# Nanobody variants against a Sphingobacterium NIL domain

The target was the NIL domain from Sphingobacterium.

Target sequence: MKARQVLIFKSSVKTKDKKNFLMQLLHAHLPQVQSATVDLDDEDSIFRVETEDCSVDLLTDFLRKHGIRIDFLARFIVA

Starting nanobody, numbered sequentially along the chain: QVQLVESGGALVQPGGSLRLSCAASGFTPIVLAMRWYRQAPGKEREWVAGIYIQTGITSYEDSVEGRFTISRDDARNTVYLQMNSLKPEDTAVYYCTKLVFDLRTLGEYAYWGQGTQVTVSS

The predicted pose of the binder on its target:
Amino acid sequence: MKARQVLIFKSSVKTKDKKNFLMQLLHAHLPQVQSATVDLDDEDSIFRVETEDCSVDLLTDFLRKHGIRIDFLARFIVA
Amino acid sequence: QVQLVESGGALVQPGGSLRLSCAASGFTPIVLAMRWYRQAPGKEREWVAGIYIQTGITSYEDSVEGRFTISRDDARNTVYLQMNSLKPEDTAVYYCTKLVFDLRTLGEYAYWGQGTQVTVSS
Repeated sequence: MKARQVLIFKSSVKTKDKKNFLMQLLHAHLPQVQSATVDLDDEDSIFRVETEDCSVDLLTDFLRKHGIRIDFLARFIVA
Repeated sequence: QVQLVESGGALVQPGGSLRLSCAASGFTPIVLAMRWYRQAPGKEREWVAGIYIQTGITSYEDSVEGRFTISRDDARNTVYLQMNSLKPEDTAVYYCTKLVFDLRTLGEYAYWGQGTQVTVSS
């Protein structure tokens, strides 16, 4: 029985091409990510991840290896 | 409901300092961030600084970084903007916002204050 979480990050994703690349990485490699978005219009390029069990450190390290920097901002538990 | 009241705006000479305050009252569900925006006459409103509540991470617009500092006092439910080395181009109405996370929609929305005037003139 696992709680659904929303993880909020500041991201280095500034372009639509990089956003598409990020979404492809998540789809191909991280099935524990149930949905994700990037707000390209936000000052911090807010990257939002919905997951039950994805680790903040695991996600951060994985994306860094692929040239995407994220910084953890907040976690919210969703029923 | 949530009310945000900014204060501390004044007329100052170039090179001077001001501290703006943003006092919050009312119930707020889940707070993601507090942010400051400003709007100069005839210009669009622009972001200045923000602080994320859970992590304490701050961020600043390039032209104010190193001169402005956002901070908070949880006991007083207040957010501050310390503004140093003020320049005429910092002249604007400064608005405080509270960015909340809505667990129903999984999205964000903001509450806005009424603003406080900062004028930097020799």

All structures and effects on binding were computational predictions, not measurements.

## 1. Positions 35 and 59

Lysine in place of the binder's Arg35, with asparagine in place of Ser59, ranked better than the starting design and became the reference. In CDR1, Arg35 had formed a salt bridge with target Asp42, whereas Lys35 also reached Glu43. In CDR2, Asn59 preserved the hydrogen bond to target Asp44. Broader charge pairing with this acidic loop may explain the gain, although neither change was tested alone.

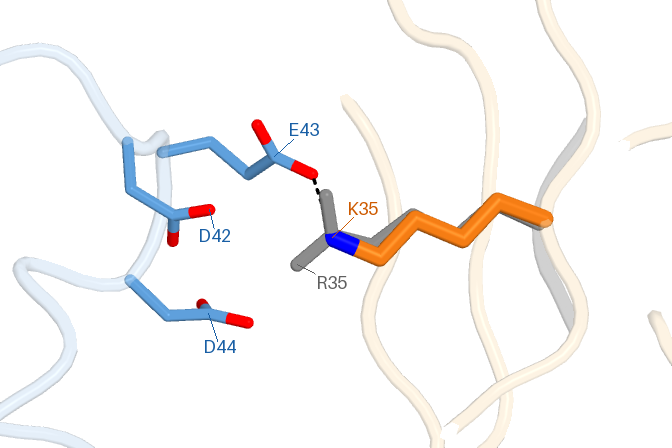
Lysine in place of Arg35 beside target Asp42, Glu43 and Asp44, with the old side chain gray, the new one orange and target residues blue. The close-ups each come from a single predicted structure, whose polar contacts are dashed; some don't hold up in repeat predictions, and the text doesn't count them.

## 2. Positions 59 and 108

Serine in place of Asn59 and phenylalanine in place of Glu108 gave a predicted gain, and both were carried forward. The restored serine still bonded to target Asp44. In CDR3, Glu108 had only grazed target Ile8 and Arg48 in the reference, while Phe108 settled against Ile8 and Phe76. Binder Tyr52 also gained contact with Asp44. An aromatic ring plausibly suited the nonpolar strand residues better than a carboxylate, but its effect was not isolated.

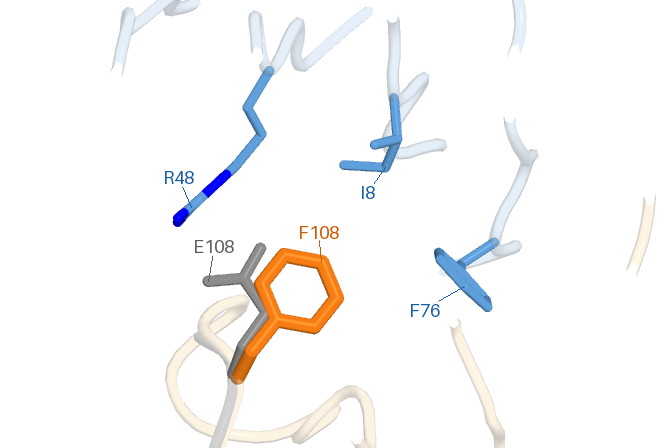
Phenylalanine in place of Glu108, with target Ile8, Arg48 and Phe76.

## 3. Position 52

Leucine in place of Tyr52 ranked far worse than the reference. This CDR2 tyrosine had hydrogen-bonded to target Asp44 and rested against Asp44, Ile46 and Leu73. The variant could not be placed reliably on the target. Leucine lacks both the hydroxyl and the broad ring, so it probably could not serve this partly charged, partly nonpolar site.

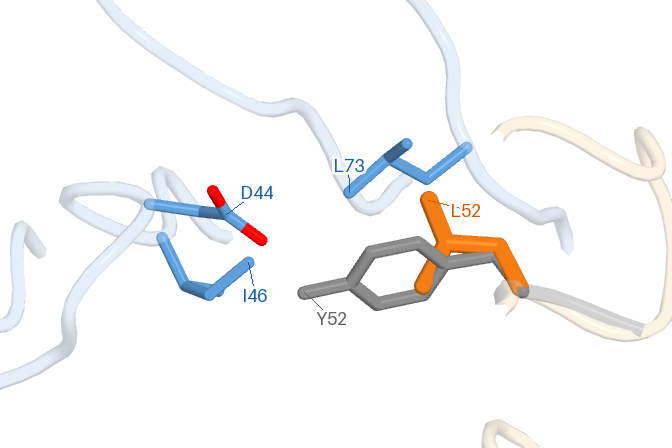
Leucine in place of Tyr52, overlaid on the reference pose beside target Asp44, Ile46 and Leu73.

## 4. Positions 54 and 55

Tyrosine in place of Gln54 and asparagine in place of Thr55, both in CDR2, produced a large predicted loss. Tyr54 touched target Ala74 and Phe76 but lacked glutamine's hydrogen bond to the Arg75 backbone. Asn55 bonded to the backbone of target Phe72 instead of Leu73. Binder Lys35 gained contact with Glu43, but Leu32, Ile57 and Ser59 lost interactions, suggesting a disturbance beyond the changed sites.

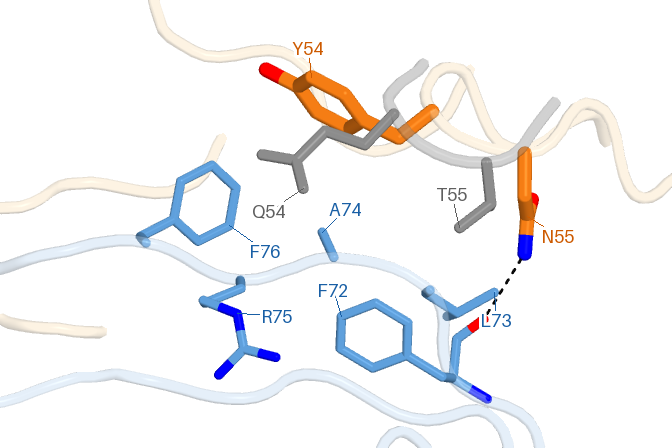
Tyrosine in place of Gln54 and asparagine in place of Thr55, with target Phe72 through Phe76.

## 5. Positions 54 and 101

With leucine in place of Gln54 and methionine in place of Phe101, the variant ranked far worse. Leu54 lay against target Ala74 and Phe76, but its nonpolar side chain could not bond to the Arg75 backbone. Met101 in CDR3 retained contact with target Val6 and Phe76, while binder Phe108 lost Phe76. The missing bond, the missing ring or both could have been responsible.

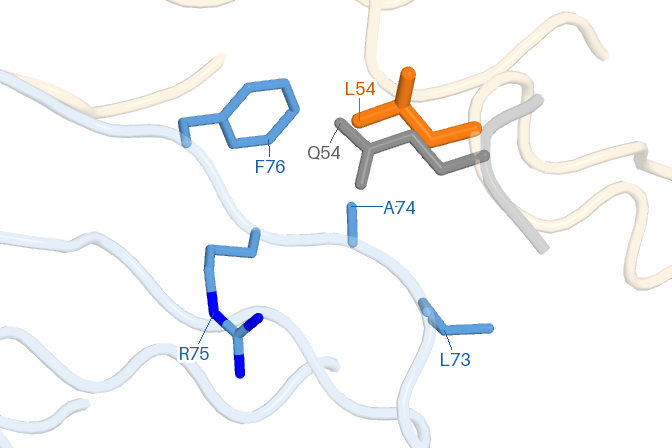
Leucine in place of Gln54, with target Leu73, Ala74, Arg75 and Phe76.

## 6. Positions 35 and 59

Glutamate in place of Lys35, combined with tyrosine in place of Ser59, brought a large predicted loss. The original residues had engaged target Asp42, Glu43 and Asp44, and no dependable arrangement emerged for the variant. Glutamate would be expected to repel this loop, and tyrosine might crowd it, but their effects could not be separated.

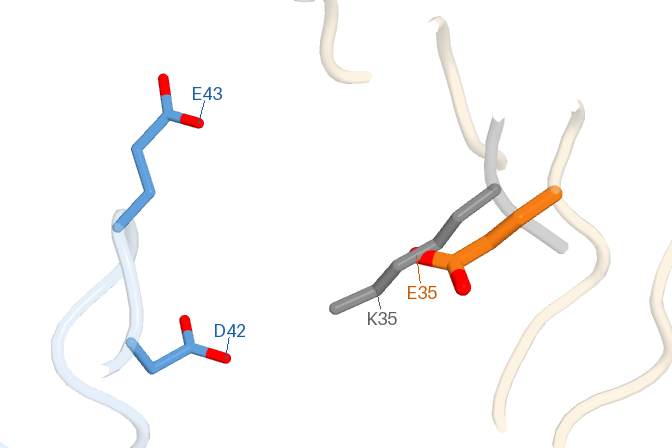
Glutamate in place of Lys35, with target Asp42 and Glu43.

## 7. Position 103

Tryptophan in place of Leu103 left the ranking essentially unchanged and was not retained. The CDR3 leucine had contacted target Val78, and the larger indole extended to Ile77 as well. Covering more nonpolar surface here offered no evident advantage.

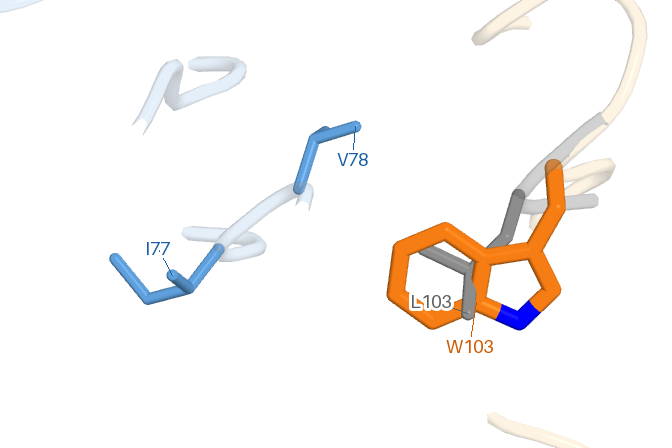
Tryptophan in place of Leu103, with target Ile77 and Val78.

## 8. Positions 55 and 101

The variant with arginine in place of Thr55 and tyrosine in place of Phe101 ranked worse. Arg55 stayed against target Phe72 and Leu73, with the backbone hydrogen bond moving from Leu73 to Phe72. Tyr101 kept target Val6 and Phe76 and added Arg48. However, binder Leu106 lost Val6 and Val78, and Phe108 lost Phe76, so looser CDR3 packing may have caused the decline.

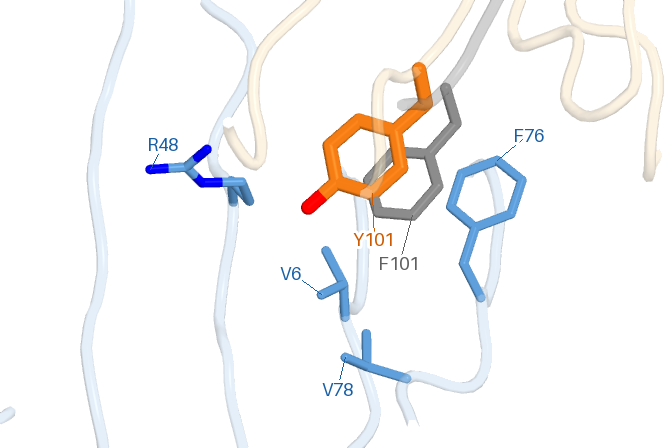
Tyrosine in place of Phe101, with target Val6, Arg48, Phe76 and Val78.

## 9. Positions 35 and 106

Alanine in place of Lys35 and glutamine in place of Leu106 led to a large predicted loss. Lys35 had paired with target Asp42 and Glu43, while Leu106 had covered target Val6 and Val78 and bonded to Arg48 through its own backbone. The variant's contacts were too uncertain to assign. Either removing the positive charge or putting an amide against the valines could have been costly.

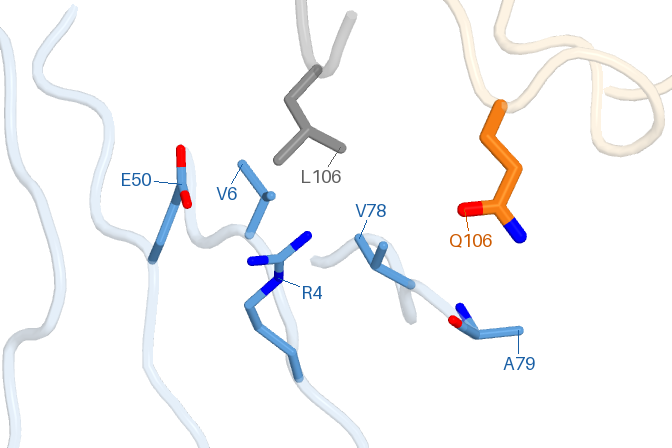
Glutamine in place of Leu106, overlaid on the reference pose near target Arg4, Val6, Glu50, Val78 and Ala79.

## 10. Positions 52 and 106

Histidine in place of Tyr52, together with tyrosine in place of Leu106, ranked far worse. His52 kept the bond to target Asp44 and contact with Leu73 but no longer reached Ile46. Tyr106 touched target Val6, Arg48, Glu50 and Val78 without the earlier backbone bond to Arg48. Binder Lys35 and Tyr37 gained polar interactions with the acidic loop, while Thr55 and Ser59 lost their hydrogen bonds. The new contacts apparently did not compensate for those displaced.

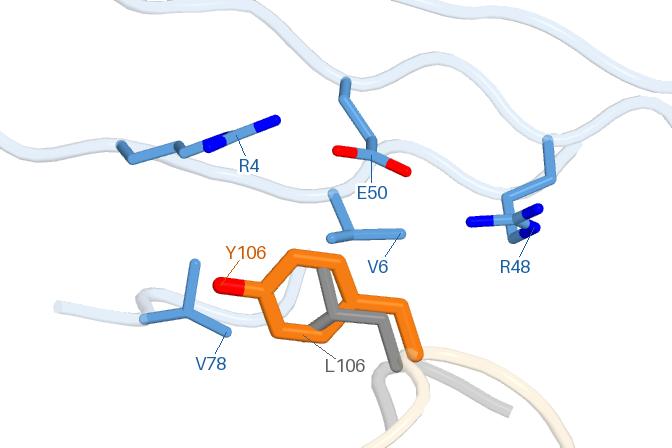
Tyrosine in place of Leu106, with target Arg4, Val6, Arg48, Glu50 and Val78.

## 11. Positions 57 and 107

Threonine in place of Ile57 and serine in place of Gly107 ranked about level with the reference, which was kept. Thr57 maintained contact with target Leu73. Gly107 had only brushed target Arg48, and serine found no consistent partner. Binder Trp47 and Thr55 lost hydrogen bonds and Leu106 lost target Val6, so the contacts did not readily explain the neutral result.

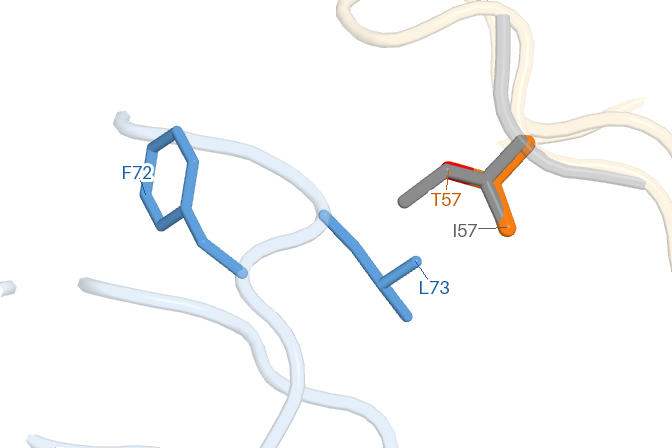
Threonine in place of Ile57, with target Phe72 and Leu73.

## 12. Position 32

Isoleucine in place of Leu32 caused a large predicted loss. The CDR1 leucine had spanned target Ile8 and Phe76, whereas isoleucine met only Phe76, and binder Phe108 lost its own contact with that ring. Because these isomers are similarly hydrophobic, shape was the likely cause: branching nearer the backbone may have disrupted a closely fitted cluster.

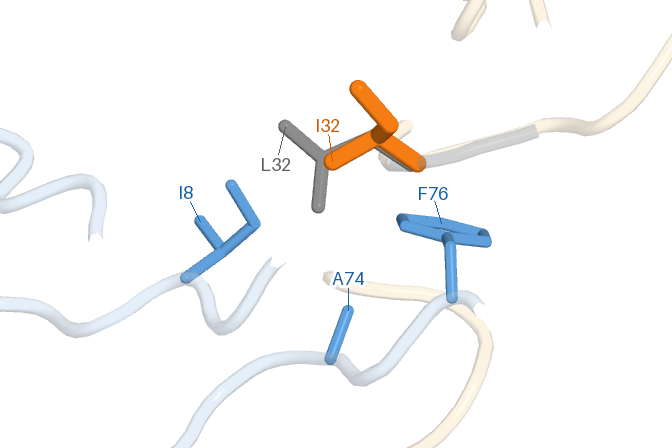
Isoleucine in place of Leu32, with target Ile8, Ala74 and Phe76.

## 13. Position 54

Arginine in place of Gln54 ranked far worse. It preserved the contact with target Ala74 and the bond to the Arg75 backbone, and also reached Phe76. Binder Leu32 and Phe108 lost Phe76, and Thr55 lost its backbone bond to Leu73. Tyrosine, leucine and arginine at position 54 had each touched Phe76 while another binder residue lost it, suggesting that they intruded on the cluster around that ring.

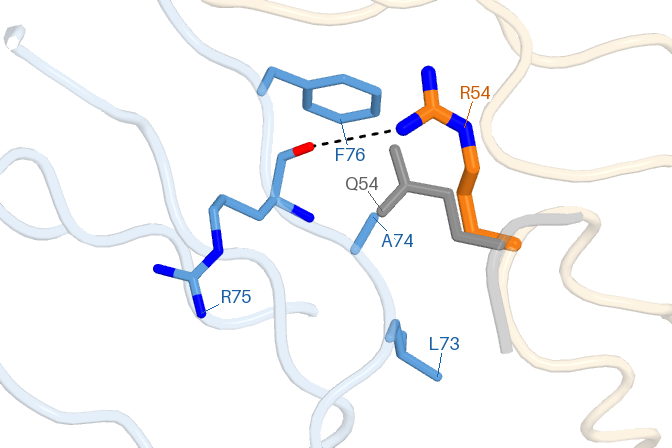
Arginine in place of Gln54, with target Leu73, Ala74, Arg75 and Phe76.

## 14. Position 55

Arginine in place of Thr55, this time alone, made no appreciable difference and was not adopted. It again lay along target Phe72 and Leu73 and bonded to the backbone of Phe72 instead of Leu73. This tolerance pointed to Tyr101 as the likelier source of the loss in variant 8.

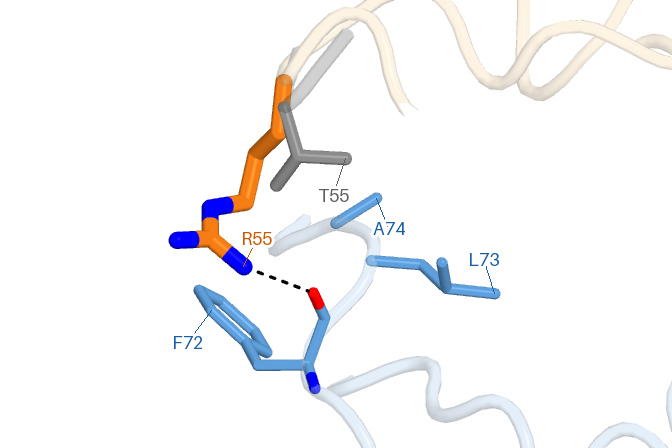
Arginine in place of Thr55, with target Phe72, Leu73 and Ala74.

## 15. Position 31

Aspartate in place of Val31 yielded a predicted gain, and this variant became the reference. Both residues at this CDR1 position made only marginal contact with target Phe76. Binder Ile30 lost its contact with that ring, and framework Trp47 lost a hydrogen bond to target Glu43. These contacts did not account for the improvement.

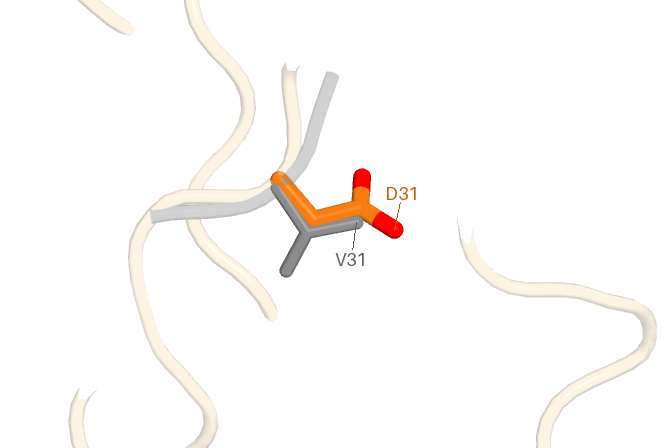
Aspartate in place of Val31, with no target residue near enough to be drawn.

## 16. Position 52

On its own, histidine in place of Tyr52 ranked far worse than the new reference. His52 still bonded to target Asp44 and touched Leu73, but gave up the packing against Asp44 and Ile46. Binder Thr55 lost its bond to the Leu73 backbone, while Trp47 regained its bond to Glu43. Together with the leucine result, this suggested that the site needed tyrosine's combination of reach, ring surface and hydrogen bonding.

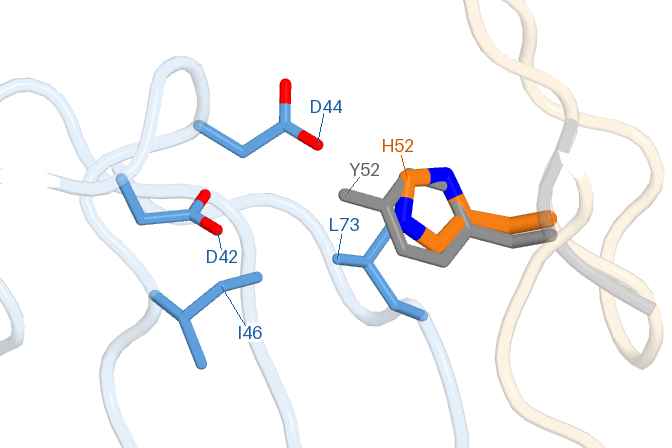
Histidine in place of Tyr52, with target Asp42, Asp44, Ile46 and Leu73.

## 17. Positions 55 and 101

Glutamine in place of Thr55 and histidine in place of Phe101 resulted in a large predicted loss. Gln55 remained against target Phe72 and Leu73 without a backbone bond. His101 kept target Val6 and Phe76 but not Val78, which Phe101 reached in this reference. Binder Leu106 shifted from the valines to Arg48, and Phe108 lost Phe76. As with tyrosine, a more polar ring at 101 may have unsettled CDR3, although Gln55 could have contributed.

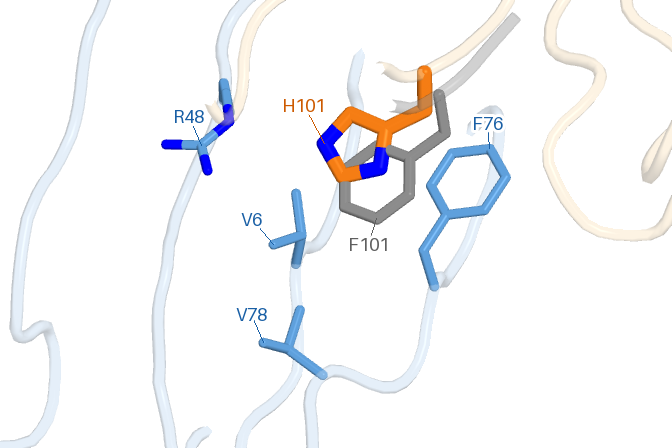
Histidine in place of Phe101, with target Val6, Arg48, Phe76 and Val78.

## 18. Positions 99 and 108

With lysine in place of Leu99 and glutamate in place of Phe108, the design ranked worse. Neither residue at 99 engaged the target consistently. Glu108 gave up the ring's contacts with target Ile8 and Phe76, and binder Phe101 lost Val78, though Ile30, Lys35 and Trp47 gained interactions. The result agreed with variant 2 in favoring phenylalanine at 108, but an indirect effect of Lys99 remained possible.

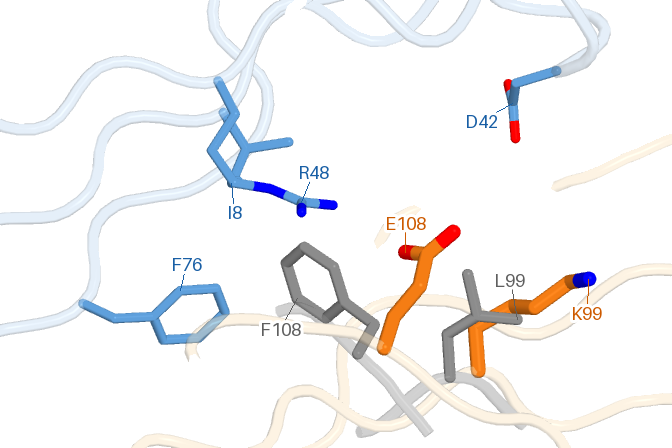
Glutamate in place of Phe108 and lysine in place of Leu99, with target Ile8, Asp42, Arg48 and Phe76.

## Final design and predicted preferences

Variant 15 was the best overall, ranking far better than the start with a confidently predicted interface. It carried lysine in place of Arg35, phenylalanine in place of Glu108 and aspartate in place of Val31.

Final sequence: QVQLVESGGALVQPGGSLRLSCAASGFTPIDLAMKWYRQAPGKEREWVAGIYIQTGITSYEDSVEGRFTISRDDARNTVYLQMNSLKPEDTAVYYCTKLVFDLRTLGFYAYWGQGTQVTVSS

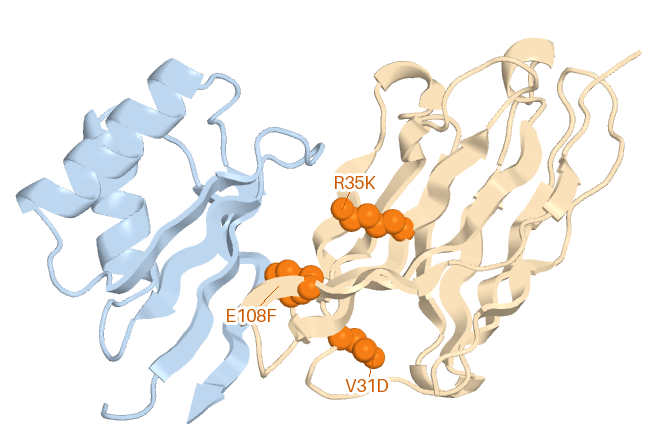
The final complex, with the target pale blue, the binder pale orange and side chains that differ from the start as orange spheres.

The predictions favored a closely fitted nonpolar surface, formed by binder Leu32, Phe101, Leu106 and Phe108, over target Val6, Ile8, Phe76 and Val78. At the target's acidic loop, they favored a positive charge at binder position 35 and a small hydrogen-bonding residue at 59, with Tyr52 linking that loop to the neighboring strands. Along target Phe72 to Arg75, binder Gln54 and Thr55 supplied hydrogen bonds to the backbone. Aspartate was preferred at 31 for reasons that remained unclear, while arginine at 55, threonine at 57, tryptophan at 103 and serine at 107 were tolerated without benefit.

The clearest changes to avoid were a smaller residue at 52, altered branching at 32 and arginine at 54. Paired changes also argued, less directly, against hydrophobic residues at 54, removing or reversing the charge at 35, and replacing the nonpolar residues at 101, 106 and 108 with more polar ones. Overall, preserving the fit around target Phe76 and the acidic loop appeared more useful for predicted binding than adding contacts with larger side chains.